The target is a GST N-terminal domain-containing protein from Alphaproteobacteria.

Target sequence: MTTLYHYPLCPFSRKVRLLLRERNIDPDLIVEAYWQRRKEFLKTNPSGEVPVLIMKEEKICGHYAITEYLEENHESLLPKDNIARNEIRRIVDWFDNKFHYEVGKIILDERVQRRFLKVSKGGGLPRLERIRIAIHNLNYHMDYINTLIAERFWLTDDQISLADLTASAHISCLDYLGDIPWKKYPAVKDWYTRIKCRPSFRSLLMDQVMSIPPRGKYATLDF

Starting minibinder: MSLAEKLKKIYDDSMKEFAQYVKDEIEEFLKNKEDTGFTPEDFAKFLANEAAFFAPRLAERLEEGTELWEEATGIGGKKKKN

The predicted pose of the binder on its target:
């Protein structure tokens, strides 16, 4: 039995959900609003972060550890060539850190977390000046993706990899919220559509967050 | 300041804040609609949902205001701390 503590609009949770489904592993999902720092969840993972994977009586905390655990114990999503592996990991780090802190975290904090916090704990209406900065940064990252796929069918090679799954997980949270300027980046849209078509992606498209419905045509291939 | 005056101020300030937020969201929608492809119908549904969610946030602000007023004055007598 496989259990995953996750949040639907957490890019790291979504990355792990994709990695599990690409390996035909269908976890029982437990939604954890991790920003609330519930005492029982902190007993499960002292960092208070999602995702947390429970698999074969093992508890693996955090997206980095889970990714490595799955790679070491299941079908590899990395090529044999060392330089190819290095490039994939560079792009993974780009999205898990640079994209996250320049774009994703800002938008998710404003549109999702602050929505569910009491005012006394930092909740409130979205601060659009912060979102505007994140959207400006988002365009830089969209241009970068466009550059990468101009010479490659996927982000790092002519085959899908962990880099594509990672990037698409982060982008999918913002696509749910309606912040991705798809009309401006048709080549990036084509790349994302190829990932969106995969069976592993289907559960992400079915996500519903109470009081935050998906915007636009999030769940469709004609977006 | 009476409880009634405190609650009215919280209510008025909150509604003014929400009105400004809606105005700002409309401006951002108009600025970005060519890039995102959002329709006016999609945006209207978004705003309706924002208004529906704001109501419980307003209730929380008013409840907190009542508790702080009771603590500061001792009037009301009821304690809900724990």

Every structure and outcome here reflects a computer prediction of the interface, not a lab measurement.

## Variant 1: Glu25→Pro

Glu25, in the binder's first helix, forms a salt bridge with target Arg111 and rests against Leu128. With proline in its place, the binder is predicted to bind far worse. No reliable bound arrangement emerges, perhaps because proline removes the charge pair and strains the helix. The starting design remains the template, the best design so far and the basis for the next variant.

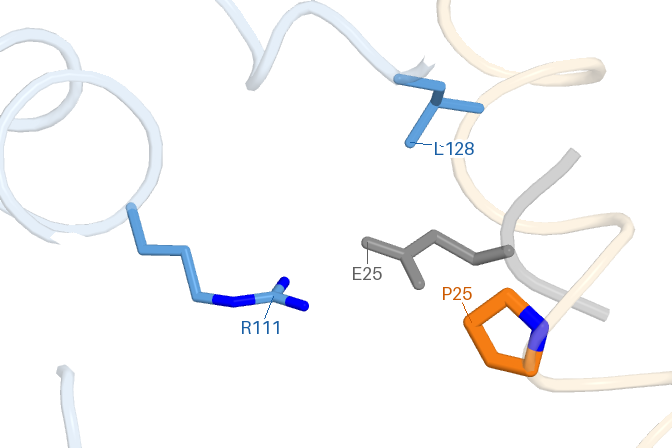
Glu25→Pro beside target Arg111 and Leu128, with the old side chain gray, the new one orange and target residues blue. Here and below, any dashes link polar atoms that lie close in one sampled model; only those that persist from model to model count as bonds in the text.

## Variant 2: Tyr21→Gln/Glu34→His

In the same helix, Tyr21 lies against target Leu125, Pro126 and Leu128, while Glu34 only grazes target Lys183. In this variant, predicted recognition is far poorer than in the template. The binder cannot be placed with confidence. Losing an aromatic ring from a hydrophobic patch is the likely cause, though the two mutations aren't tested separately.

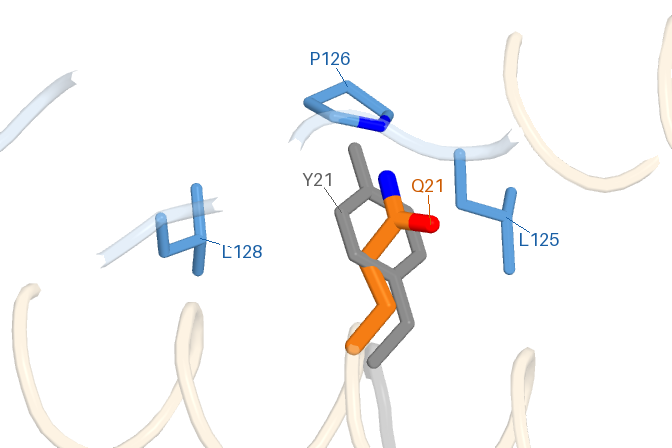
Tyr21→Gln, overlaid on the template's pose, with target Leu125, Pro126 and Leu128.

## Variant 3: Asp24→Glu

Asp24, also in the first helix, just reaches target Leu128. With glutamate there, modelled binding is better. Glu24 settles against that leucine, probably thanks to its extra methylene group, and this variant becomes the template.

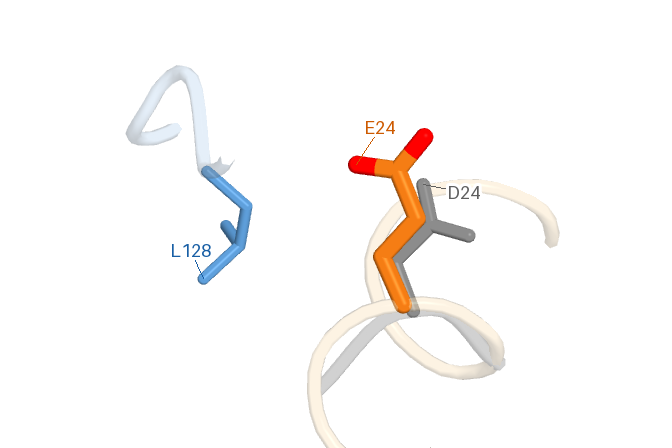
Asp24→Glu next to target Leu128.

## Variant 4: Glu25→Phe

This variant is built from the new template by replacing Glu25, the partner of target Arg111 and Leu128, with phenylalanine. It is predicted to be much the weaker binder, and yields no dependable complex. Phenylalanine fits a helix far better than proline does, so the missing salt bridge looks like the shared problem.

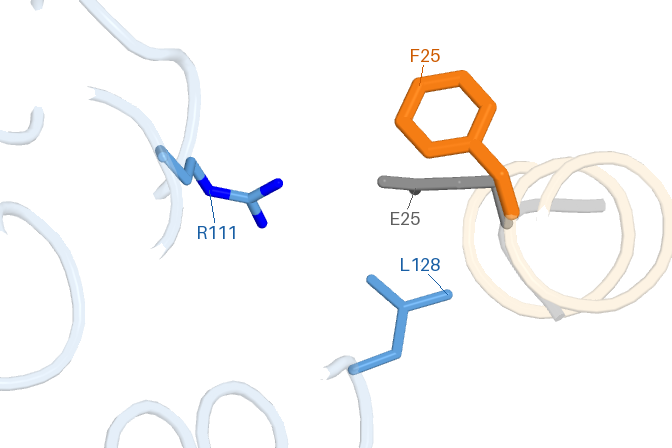
Glu25→Phe with target Arg111 and Leu128.

## Variant 5: Glu17→Leu/Gly37→Trp

Glu17, in the first helix, leans on target Leu125, and Gly37, in the binder's loop, skims target Lys183. Bearing both mutations, the binder is expected to bind much less strongly.

Trp37 reaches target Gly178, Trp182, Arg215 and Gly216, but Leu17 hardly meets Leu125, and binder Asp35 loses its backbone hydrogen bond to Lys183. The bulky ring may displace the nearby backbone, although either mutation could be responsible.

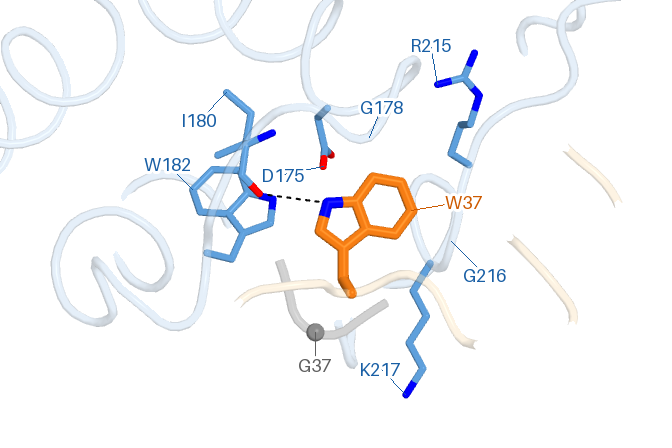
Gly37→Trp among target residues including Gly178, Trp182, Arg215 and Gly216.

## Variant 6: Glu25→Phe/Asn49→Glu

Glu25, which pairs with target Arg111, now changes alongside Asn49, a second-helix residue that touches target Pro213 and hydrogen-bonds to the backbone of Ser211. In sum, the prediction is a large setback.

Glu49 contacts both of those residues and makes a backbone hydrogen bond to target Arg115, while Phe25 merely brushes target Leu128. The new contacts apparently cannot make up for the lost salt bridge.

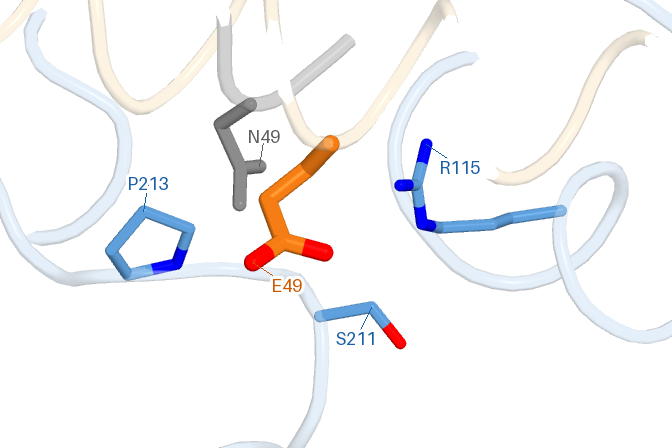
Asn49→Glu with target Arg115, Ser211 and Pro213.

## Variant 7: Glu28→Asp/Phe38→Gln

Glu28, in the first helix, forms a salt bridge with target Arg132, and Phe38, in the loop, sits against target Arg215. With both mutations in place, the binder is predicted to bind better, and the pair joins the template.

Asp28 keeps the bridge, while Gln38 makes only glancing contact. Two more salt bridges appear, from binder Glu24 to Arg132 and from binder Asp42 to Arg215. Smaller side chains may give these neighboring acids room, but neither mutation can be credited alone.

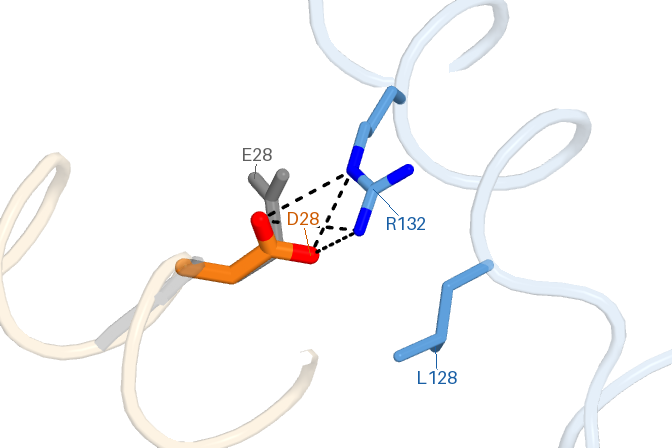
Glu28→Asp beside target Leu128 and Arg132.

## Variant 8: Glu60→Asp

Glu60, in the second helix, lies against target Lys118. In the aspartate variant, computed recognition is about equal to that of the template, which stays as it is. The shorter side chain scarcely reaches the lysine, suggesting that this contact contributes little.

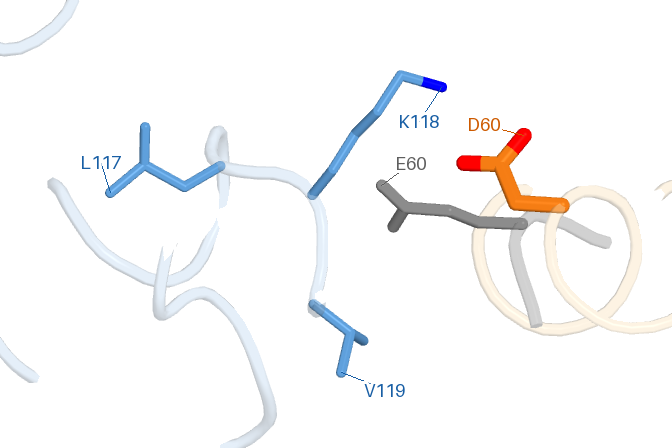
Glu60→Asp near target Leu117, Lys118 and Val119.

## Variant 9: Phe53→Tyr

Phe53, in the second helix, presses against target Arg115 and Ser211. With tyrosine there, predicted binding is essentially unaffected, and the mutation isn't kept. Tyr53 holds on to Arg115 but not Ser211, which also loses its hydrogen bond from binder Asn49. Those serine contacts seem dispensable.

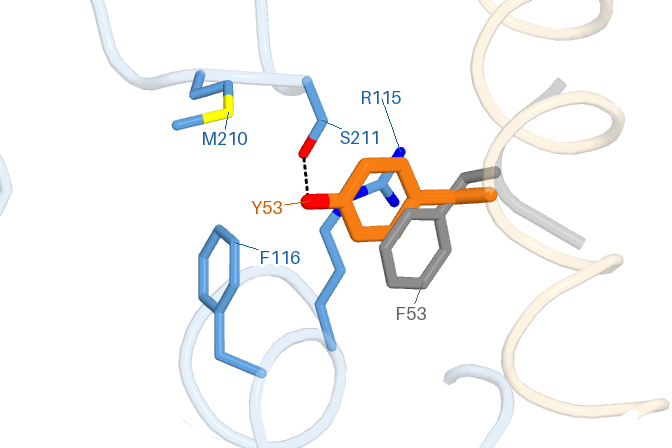
Phe53→Tyr with target Arg115, Phe116, Met210 and Ser211.

## Variant 10: Phe53→Arg

Built from the same template, this variant swaps the ring touching target Arg115 and Ser211 for arginine. It is modelled as neither clearly stronger nor weaker, so Phe53 stays.

Arg53 keeps both contacts, adds target Ile212, and hydrogen-bonds to the backbone of target Arg111 and Val112. Placing a positive charge beside Arg115 may cancel those gains.

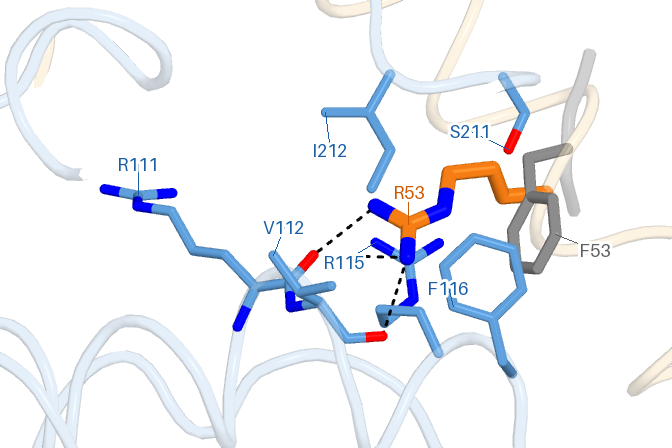
Phe53→Arg among target residues including Arg111, Val112, Arg115 and Ile212.

## Variant 11: Arg57→Leu

Arg57, a turn further along the second helix, hydrogen-bonds to the backbone of target Arg115 and Leu117. Bearing leucine instead, the binder is expected to bind more strongly, and it becomes the template.

Leu57 nestles against target Gly124 and Leu125. Binder Phe53 joins it there, while binder Phe54 loses touch with Leu125. Covering this nonpolar stretch of loop is probably worth more than hydrogen bonds that must compete with water.

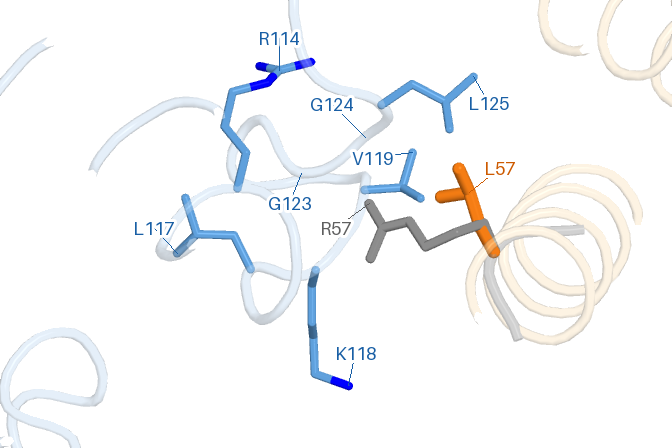
Arg57→Leu with target residues including Leu117, Gly124 and Leu125.

## Variant 12: Glu34→His/Phe53→Val

Binder Glu34 grazes target Lys183, while Phe53 now spans target Arg115, Gly124 and Leu125. The computed verdict on this pair of mutations is a setback.

His34 stays just as peripheral, but Val53 retains only Arg115, and binder Phe54 returns to Leu125. Valine's short reach and poor fit in helices are plausible causes, though an effect of His34 can't be excluded.

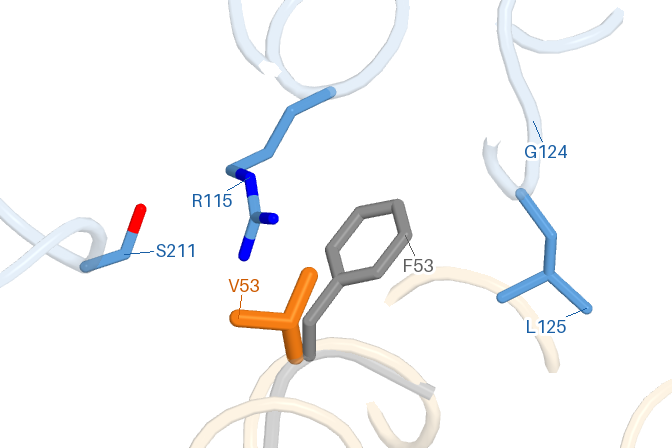
Phe53→Val with target Arg115, Gly124, Leu125 and Ser211.

## Variant 13: Gln38→Glu

In the binder's loop, Gln38 lightly touches target Gly178, Arg215 and Gly216. With glutamate in place, the binder is predicted to bind about the same, and the template is unchanged. Glu38 gains a salt bridge to Arg215 as binder Asp42 loses its own, so one acid seems simply to replace another.

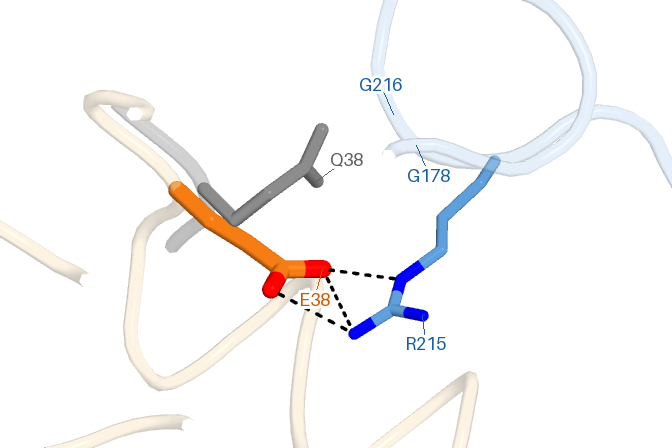
Gln38→Glu near target Gly178, Arg215 and Gly216.

## Variant 14: Gly37→Asp

Next door in the loop, Gly37 makes only faint contact with target Lys183. In the aspartate variant, modelled recognition roughly matches the template's, so glycine stays. Asp37 rests against target Trp182 and Lys183, but the added contact brings no evident benefit.

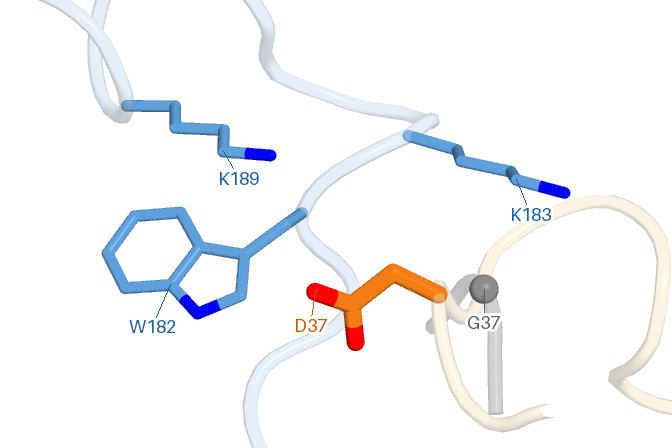
Gly37→Asp with target Trp182, Lys183 and Lys189.

## Variant 15: Phe46→Leu

Phe46, in the second helix, lies against target Arg215. With leucine there, predicted binding is worse. Leu46 finds no lasting contact, and binder Asp42 loses its salt bridge to Arg215. Aromatic faces interact well with arginine, so the ring may hold Arg215 where the acid can reach it.

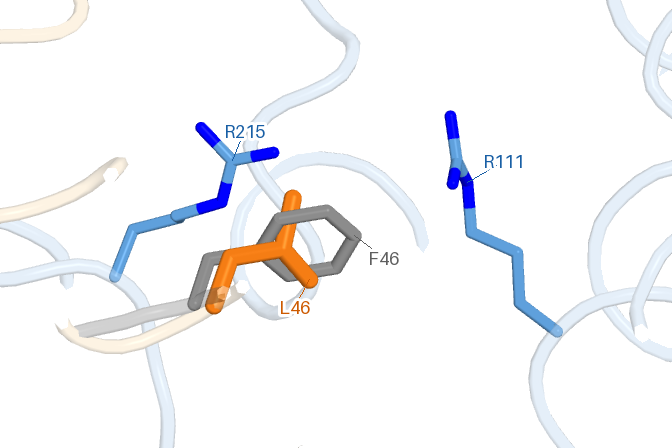
Phe46→Leu with target Arg111 and Arg215.

## Variant 16: Glu64→Met

This variant is built by replacing Glu64, late in the second helix and just within reach of target Val119 and Ser120. It is predicted to be neither appreciably stronger nor weaker, and isn't kept. Methionine fits more closely against both residues, but this edge of the interface may matter little.

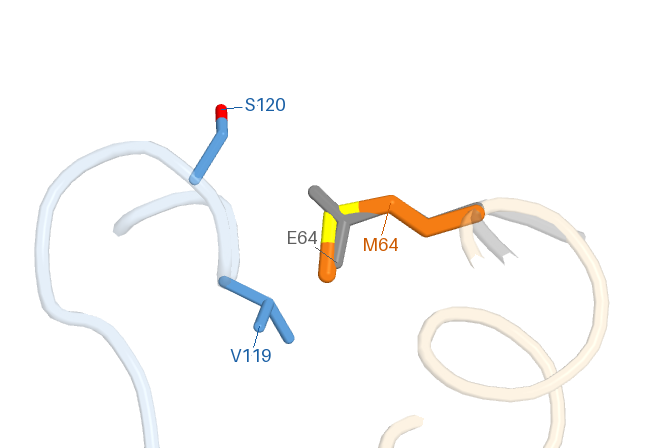
Glu64→Met beside target Val119 and Ser120.

## The design and its interface

The best design overall is variant 11, which carries Asp24→Glu/Glu28→Asp/Phe38→Gln/Arg57→Leu. It is predicted to bind far better than the start, with a confidently modelled interface.

Final sequence: MSLAEKLKKIYDDSMKEFAQYVKEEIEDFLKNKEDTGQTPEDFAKFLANEAAFFAPLLAERLEEGTELWEEATGIGGKKKKN

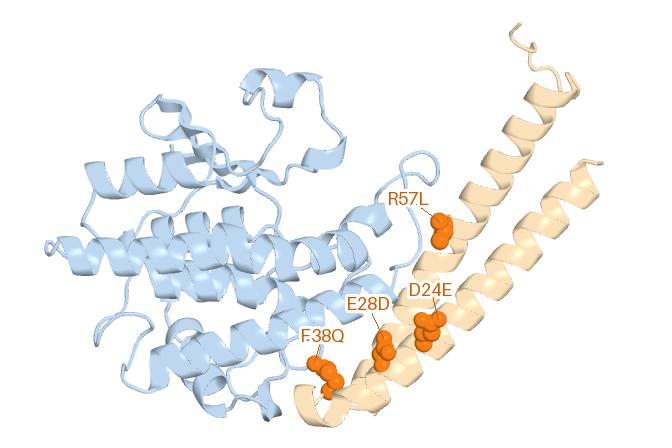
The whole final complex, with the target pale blue, the binder pale orange and side chains that differ from the start as orange spheres.

## What this target wants

The predictions favor a binder that covers the target's nonpolar patch around Leu125 and supplies acids to its nearby arginines. The covering comes from binder Phe18, Tyr21, Phe53 and Leu57, with leucine preferred over arginine at 57. Position 53 seems to want a large side chain, since tyrosine and arginine are tolerated there, at least before Leu57 arrives.

Among the binder's acids, Glu25 pairs with target Arg111, Glu24 and Asp28 with Arg132, Glu50 with Arg115, and Asp42 with Arg215, apparently helped by the ring of binder Phe46. Glutamate's longer reach is preferred to aspartate at 24.

The predictions argue most clearly against replacing Glu25 or Phe46. On the less direct evidence of paired mutations, they also discourage losing Tyr21, shrinking Phe53, or combining Leu17 with Trp37. Extra contacts from Asp37, Glu38 or Met64 leave predicted binding about level, so the favored course is to preserve the central packing and charge pairs before adding to the edges.